Scientist: The target is a GIY-YIG nuclease family protein from the Bacillus cereus group.

Target sequence: MLYVFGDKSTKTYKVDVTFNSSFRRFIEAEEAYRVRFPNGMFKKLKVISNNNAFNLELYVKKKFVNNRHSLFQSTEWFTVQDNEVSYLLNEGYLHDEEFMKIYNYSF

Starting binder: MSEELKKILEAIFKYIKDYAKKKGISLSKAFAFALNAFGRFYSKKHPGEELEYDVDLDELKDPEEVKKELEELLNAFPDDAKDFLEYLKKLQ

Predicted structure:
């Protein structure tokens, strides 16, 4: 599953992929978030179930490569402006031609 | 890592490389597909068990970095490695 964690007030988001549900992954991400934004409200914003979730993570990281968050030493934390948030939180990228052709395979 | 597990590692890595070549995709993408397959395989073999494993995916990893990530997966699940190889062979 692909998870989107974040806080819209700080425009700060993390993309995370696990095989199953991951309560521990959210707690670890929230702790890292709180170090940098002690008064923020970090939430699980989206859960995407997809048979190619690991490939979807690669695609999302590519799409947001120029949005990497300056306060994190990580390829998984992004600054996302309000006009891009719906693309991140909605399943629109699951229908992108590039995702469908290159990242979305069945065995 | 045991000698048996090393042989299984080499066989799975060869499968991933061959899949990448056949599909015309990067090794990182082929490894991502193998991870998706591992999740399905593990769920079938161990129904009702949660699979907790963290993997570092990057499009720019070279083949040796991908092989190391695969080695770490197999070391975390040594009793499942052979069955996973057989699962991958049946997906063709």
């Amino acid at each position: 599953m692909l998870y989107v964690f974040g806080d819209k007030s700080t425009k700060t988001y993390k993309v995370d992929v696990t095989f199953n549900s991951s309560f521990r992954r959210f707690i670890e991400a929230e702790e890292a978030y709180r170090v940098r934004f002690p008064n923020g409200m970090f939430k699980k914003l989206k859960v995407i179930s997809n048979n190619n979730a690991f490939n979807l993570e690669l695609y999302v990281k590519k799409k947001f490569v120029n949005n990497r968050h300056s306060l994190f030493q990580s390829t998984e934390w992004f600054t996302v402006q309000d006009n891009e948030v719906s693309y991140l939180l909605n399943e629109g990228y699951l229908h992108d031609e590039e995702f469908m052709k290159i990242y979305n395979y069945s065995f | 890592m045991s000698e048996e597990l090393k042989k299984i590692l080499e066989a799975i890595f060869k499968y991933i490389k061959d899949y990448a070549k056949k599909k015309g995709i990067s090794l990182s993408k082929a490894f991502a597909f193998a991870l998706n397959a591992f999740g399905r395989f593990y769920s079938k073999k161990h129904p009702g068990e949660e699979l907790e494993y963290d993997v570092d995916l990057d499009e720019l990893k070279d083949p040796e970095e991908v092989k190391k990530e695969l080695e770490e997966l197999l070391n975390a699940f040594p009793d499942d490695a052979k069955d996973f190889l057989e699962y991958l062979k049946k997906l063709q």

Colleague: The structures are computed, so every effect on binding is a prediction.

Scientist: What does changing the binder's lysine 29 to isoleucine do?

Colleague: Predicted binding is essentially unchanged, so the parent sequence stays. This helix 2 residue loses target Ile102 but keeps its packing against target Tyr103 and its backbone hydrogen bond to target Asn55, suggesting its charge is dispensable.

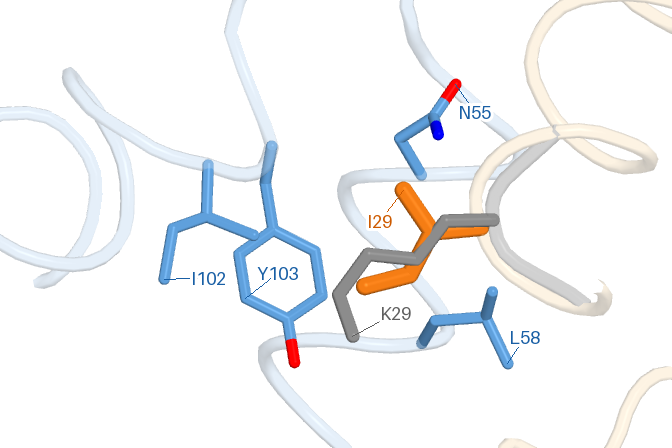
Lysine 29 to isoleucine near target Asn55, Ile102 and Tyr103, with the old side chain gray, the new orange and the target blue. These views use one predicted model apiece and draw its polar contacts as dashes; a bond that most other predictions lack is treated as absent in the text.

Scientist: What about tyrosine 15 to arginine, phenylalanine 38 to asparagine, aspartate 54 to glutamate and leucine 57 to proline?

Colleague: A large predicted loss, with no reliable binding geometry. The binder's Tyr15, Phe38 and Leu57 cover target Phe107, Phe19 and Phe54 respectively, so the mutations may strip away hydrophobic packing.

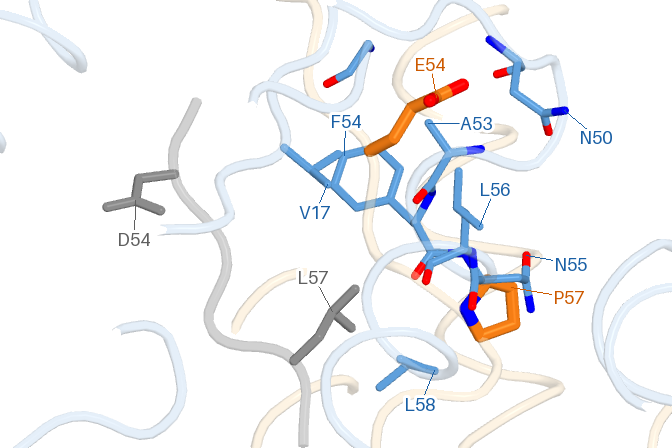
Aspartate 54 to glutamate and leucine 57 to proline, overlaid on the parent pose near target Phe54 and Leu58.

Scientist: Leucine 35 to methionine, arginine 40 to serine, tyrosine 53 to leucine and leucine 57 to valine?

Colleague: This design is far inferior by the score, and its placement is uncertain. The binder's Leu35, Tyr53 and Leu57 pack against target Phe19 or Phe54. Their replacements are hydrophobic, so shape may matter too.

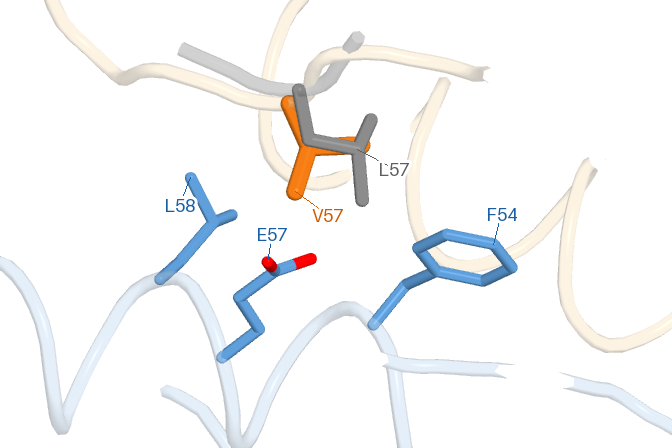
Leucine 57 to valine beside target Phe54 and Leu58.

Scientist: Lysine 7 to glutamate, phenylalanine 33 to isoleucine, leucine 57 to proline and glutamate 59 to aspartate?

Colleague: They are predicted to impair binding greatly, leaving no dependable pose. Binder positions 7 and 59 contribute little contact, so suspicion falls on Phe33, against the target's tail, and Leu57, whose loop proline could distort.

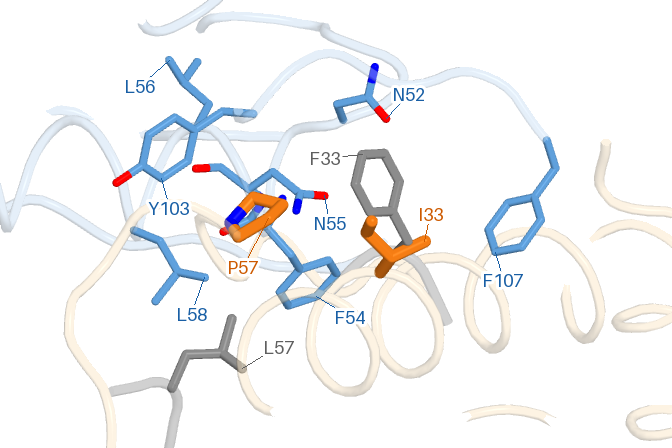
Phenylalanine 33 to isoleucine and leucine 57 to proline, overlaid on the parent pose near target Phe54, Asn55 and Phe107.

Scientist: Asparagine 36 to valine, phenylalanine 38 to tryptophan, arginine 40 to glutamate and aspartate 58 to valine?

Colleague: The predicted loss is large, and docking is unresolved. Binder Asn36 hydrogen-bonds to target Asn55 and the target Phe54 backbone. Valine's side chain cannot, though the other mutations may contribute.

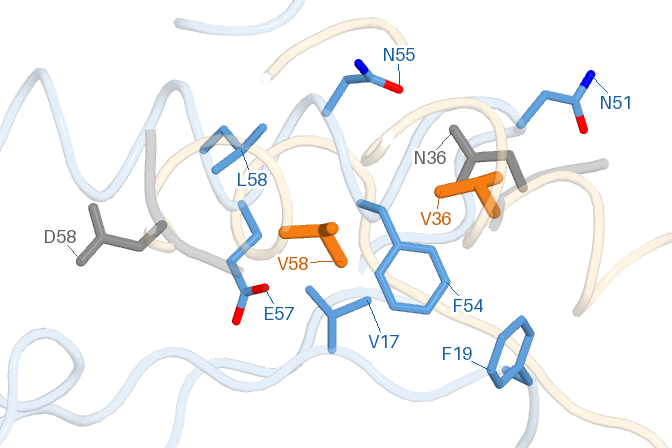
Asparagine 36 to valine and aspartate 58 to valine, overlaid on the parent pose near target Phe54, Asn55 and Leu58.

Scientist: Tyrosine 19 to phenylalanine, phenylalanine 33 to asparagine, glutamate 59 to lysine and glutamate 69 to glutamine?

Colleague: That design is inferior by the score. Binder Tyr19 and Phe33 both touch target Phe107, but without a trustworthy new pose the cause is unclear.

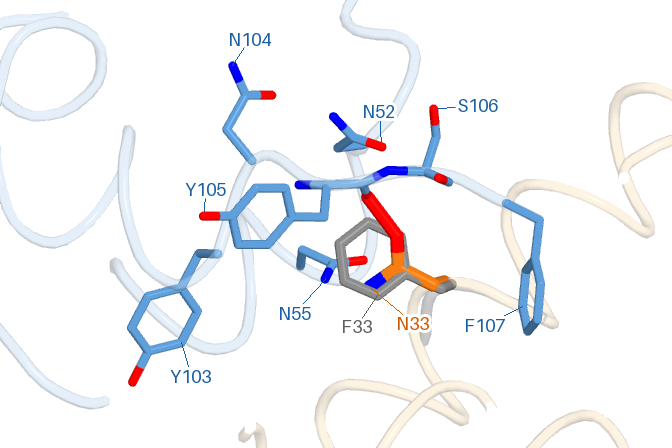
Phenylalanine 33 to asparagine near target Asn55, Tyr105 and Phe107.

Scientist: Lysine 29 to leucine, alanine 32 to glutamate, aspartate 54 to asparagine and leucine 91 to methionine?

Colleague: These are predicted to impair binding severely, and no convincing complex emerges. Glutamate may crowd target Phe54 and Asn55, where binder Ala32 fits, while neutralizing binder Asp54 forfeits its salt bridge to target Arg25.

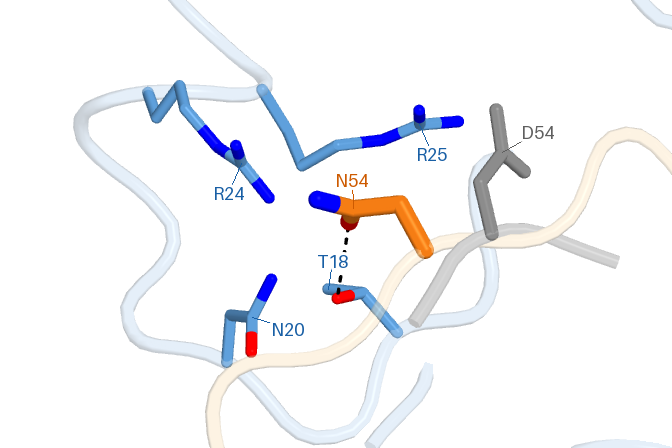
Aspartate 54 to asparagine near target Arg24 and Arg25.

Scientist: Tyrosine 15 to glutamate, lysine 29 to isoleucine, phenylalanine 33 to serine and glycine 39 to valine?

Colleague: A predicted gain, and all four enter the parent sequence. Binder Ser33 hydrogen-bonds to target Asn55 and the target Tyr105 backbone, where phenylalanine only packed. Binder Val39 covers target Phe19, which binder residues 35, 38 and 53 release. Binder Glu15 only grazes target Phe107, and Ile29 keeps target Tyr103. The new bonds and packing plausibly help, but neither is isolated.

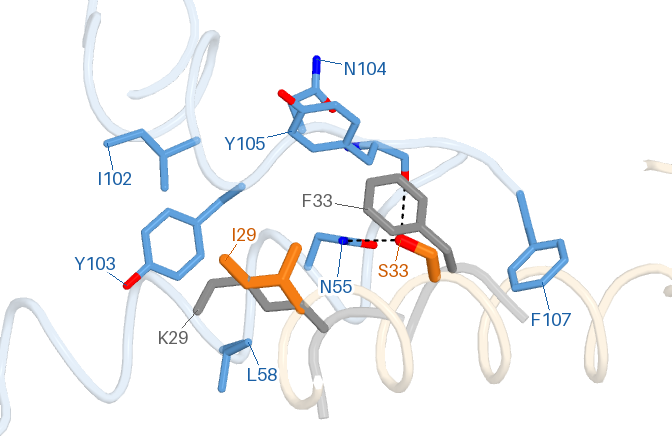
Phenylalanine 33 to serine and lysine 29 to isoleucine near target Asn55, Tyr103 and Tyr105.

Scientist: Alanine 32 to threonine, serine 33 to aspartate, leucine 35 to phenylalanine and leucine 88 to methionine?

Colleague: The result is far inferior by the score, with no settled pose. Binder helix 2 may lack room for larger residues against target Phe54 and Asn55, and aspartate cannot normally donate a hydrogen bond as serine does.

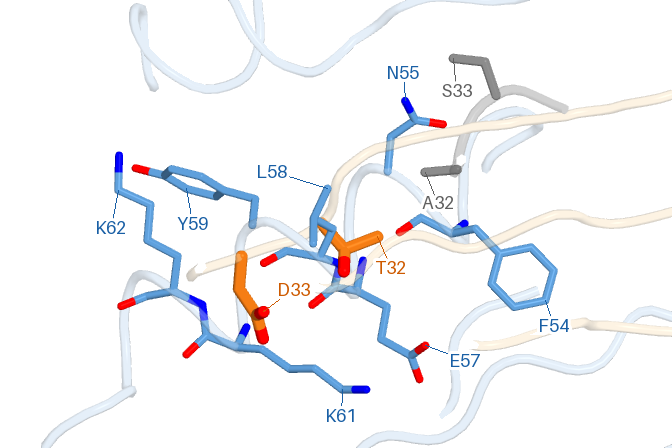
Serine 33 to aspartate and alanine 32 to threonine, overlaid on the parent pose near target Phe54 and Asn55.

Scientist: Tyrosine 19 to histidine, leucine 35 to lysine, arginine 40 to lysine and leucine 88 to valine?

Colleague: A large loss is predicted, with placement in doubt. Lysine at binder position 35 could bury a charge against target Phe54, and the smaller residues at 19 and 88 may cover target Phe107 poorly.

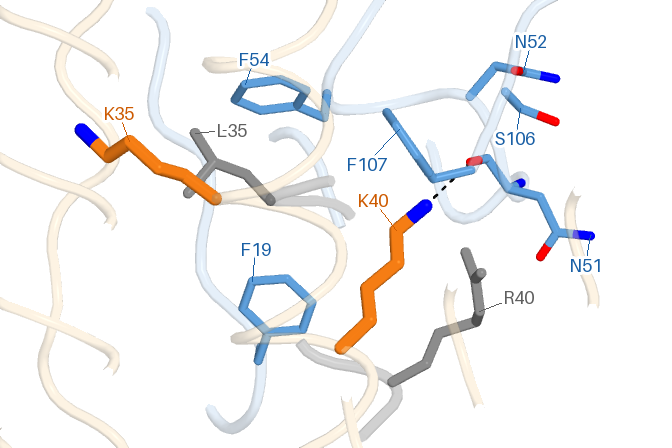
Arginine 40 to lysine and leucine 35 to lysine near target Asn51, Phe54 and Phe107.

Scientist: Serine 33 to methionine, leucine 57 to histidine, leucine 91 to isoleucine and glutamine 92 to valine?

Colleague: They are predicted to impair binding sharply, and the pose is unreliable. Methionine lacks binder Ser33's hydroxyl, histidine brings polarity to target Phe54, and the other two alter packing around target Phe107. Any could be responsible.

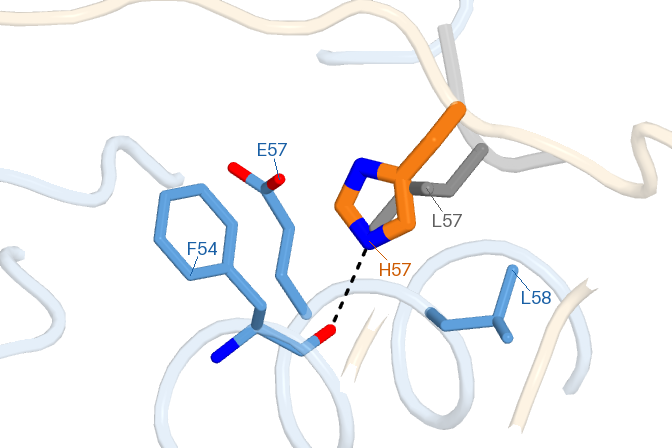
Leucine 57 to histidine beside target Phe54 and Leu58.

Scientist: Alanine 34 to phenylalanine alone?

Colleague: It is inferior by the score. Both side chains touch target Phe107 from helix 2, so the contacts don't explain it. The ring may be too bulky.

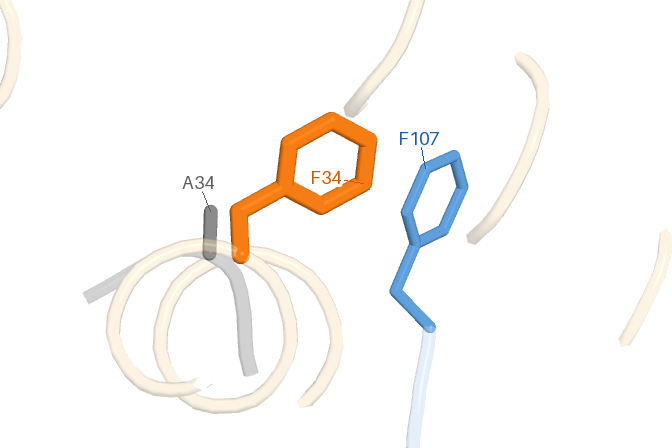
Alanine 34 to phenylalanine beside target Phe107.

Scientist: Tyrosine 53 to phenylalanine?

Colleague: This mutation is predicted to improve binding and joins the parent sequence. The loop tyrosine only brushes target Arg25, whereas phenylalanine packs against target Phe19 and Phe54 and makes a backbone hydrogen bond to Arg25. Shedding the hydroxyl probably lets the ring settle into that nonpolar patch.

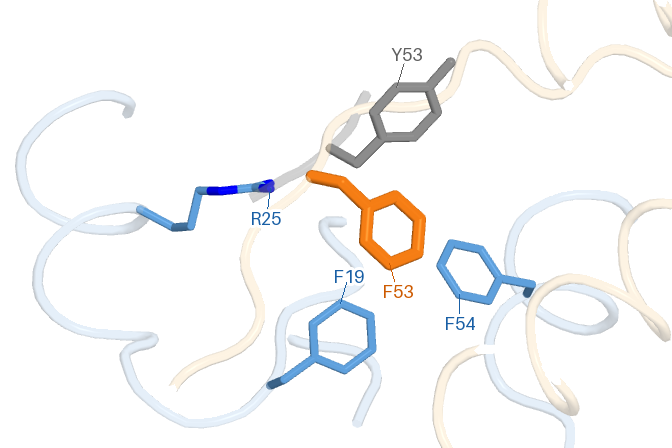
Tyrosine 53 to phenylalanine among target Phe19, Arg25 and Phe54.

Scientist: Glutamate 52 to tryptophan?

Colleague: The score is about level, so the parent sequence stands. This loop position gives up salt bridges to target Arg24 and Arg25 but still packs against Arg24, and binder Asp56 loses its bridge to target Lys61. Such bridges may add little when exposed to water.

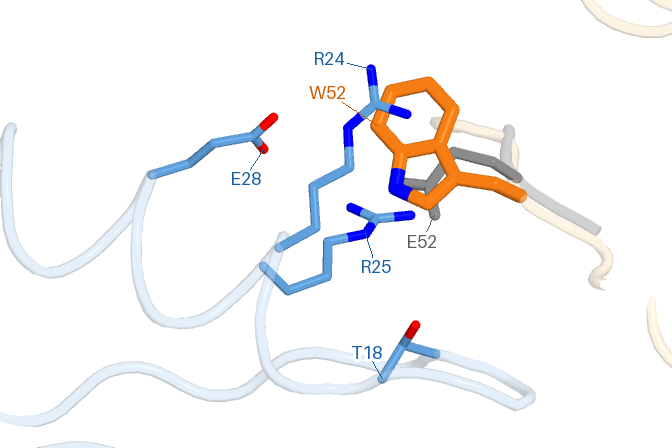
Glutamate 52 to tryptophan near target Arg24 and Arg25.

Scientist: Tyrosine 19 to methionine, lysine 23 to asparagine, lysine 44 to glutamate and leucine 51 to phenylalanine?

Colleague: This design is superior by the score and becomes the parent sequence. In binder helix 1, Met19 keeps target Phe107 but drops target Tyr105 and Ser106, while Asn23 retains Tyr105. Binder Phe51 trades packing on target Phe19 for a backbone hydrogen bond to target Asn20, and binder Glu44 makes no lasting contact. Binder Ile16 now reaches target Phe107, and binder Ala32 and Leu57 reach target Leu58, so the gain may reflect overall repacking.

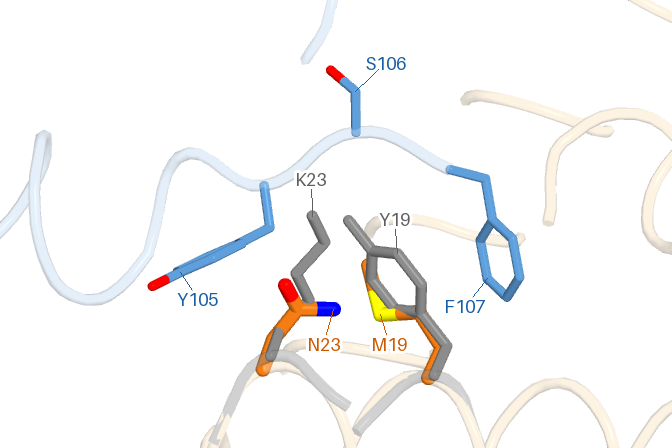
Tyrosine 19 to methionine and lysine 23 to asparagine near target Tyr105, Ser106 and Phe107.

Scientist: Alanine 32 to isoleucine, valine 39 to tyrosine, glutamate 50 to leucine and glutamate 52 to tyrosine?

Colleague: A large predicted loss, without a credible pose. Bulk at binder positions 32 and 39 may clash with target Phe54 and Phe19, while the loop mutations may disturb contacts with target Asn20 and Thr18.

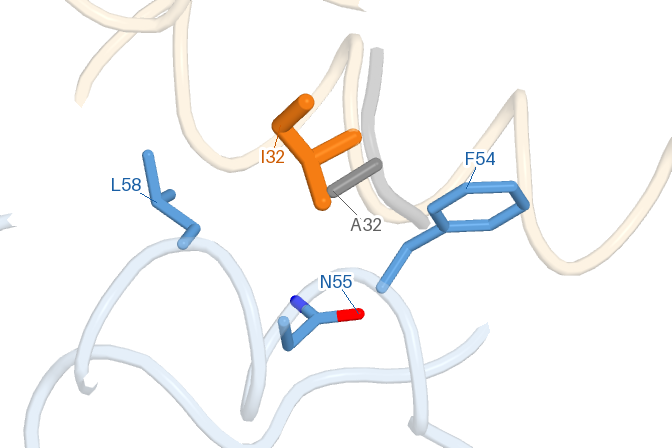
Alanine 32 to isoleucine beside target Phe54, Asn55 and Leu58.

Scientist: Which design is best overall?

Colleague: The one that adds Met19, Asn23, Glu44 and Phe51 to the earlier Glu15, Ile29, Ser33, Val39 and Phe53. It is far superior to the start by the score, with a confidently modelled interface.

Final binder: MSEELKKILEAIFKEIKDMAKKNGISLSIAFASALNAFVRFYSEKHPGEEFEFDVDLDELKDPEEVKKELEELLNAFPDDAKDFLEYLKKLQ

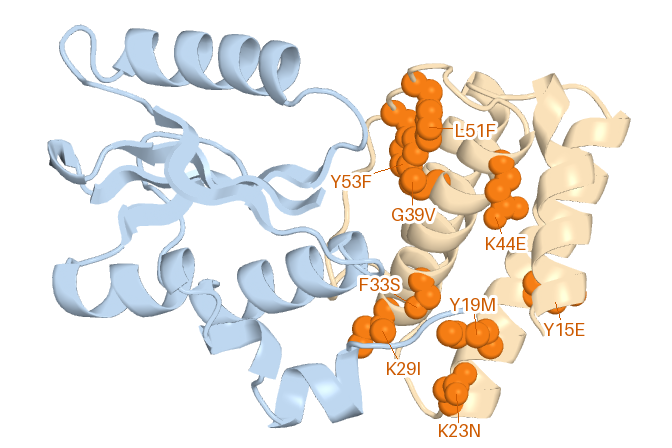
The final complex, with the target pale blue, the binder pale orange and mutated side chains as orange spheres.

Scientist: What does this target want from a binder?

Colleague: The predictions favor nonpolar cover for its aromatic residues: binder Leu35, Val39, Phe53 and Leu57 over target Phe19 and Phe54, and binder Ile16, Met19, Leu88 and Leu91 around target Phe107. They also favor compact hydrogen-bonding side chains, binder Ser33 and Asn36, at target Asn55, and an acidic binder residue 54 facing target Arg25.

They suggest keeping binder positions 32 and 34 small, and avoiding charge against target Phe54 or replacement of binder Leu57. Only the preferences at 34 and 53 rest on single mutations; the rest are inferred from contacts and combined changes.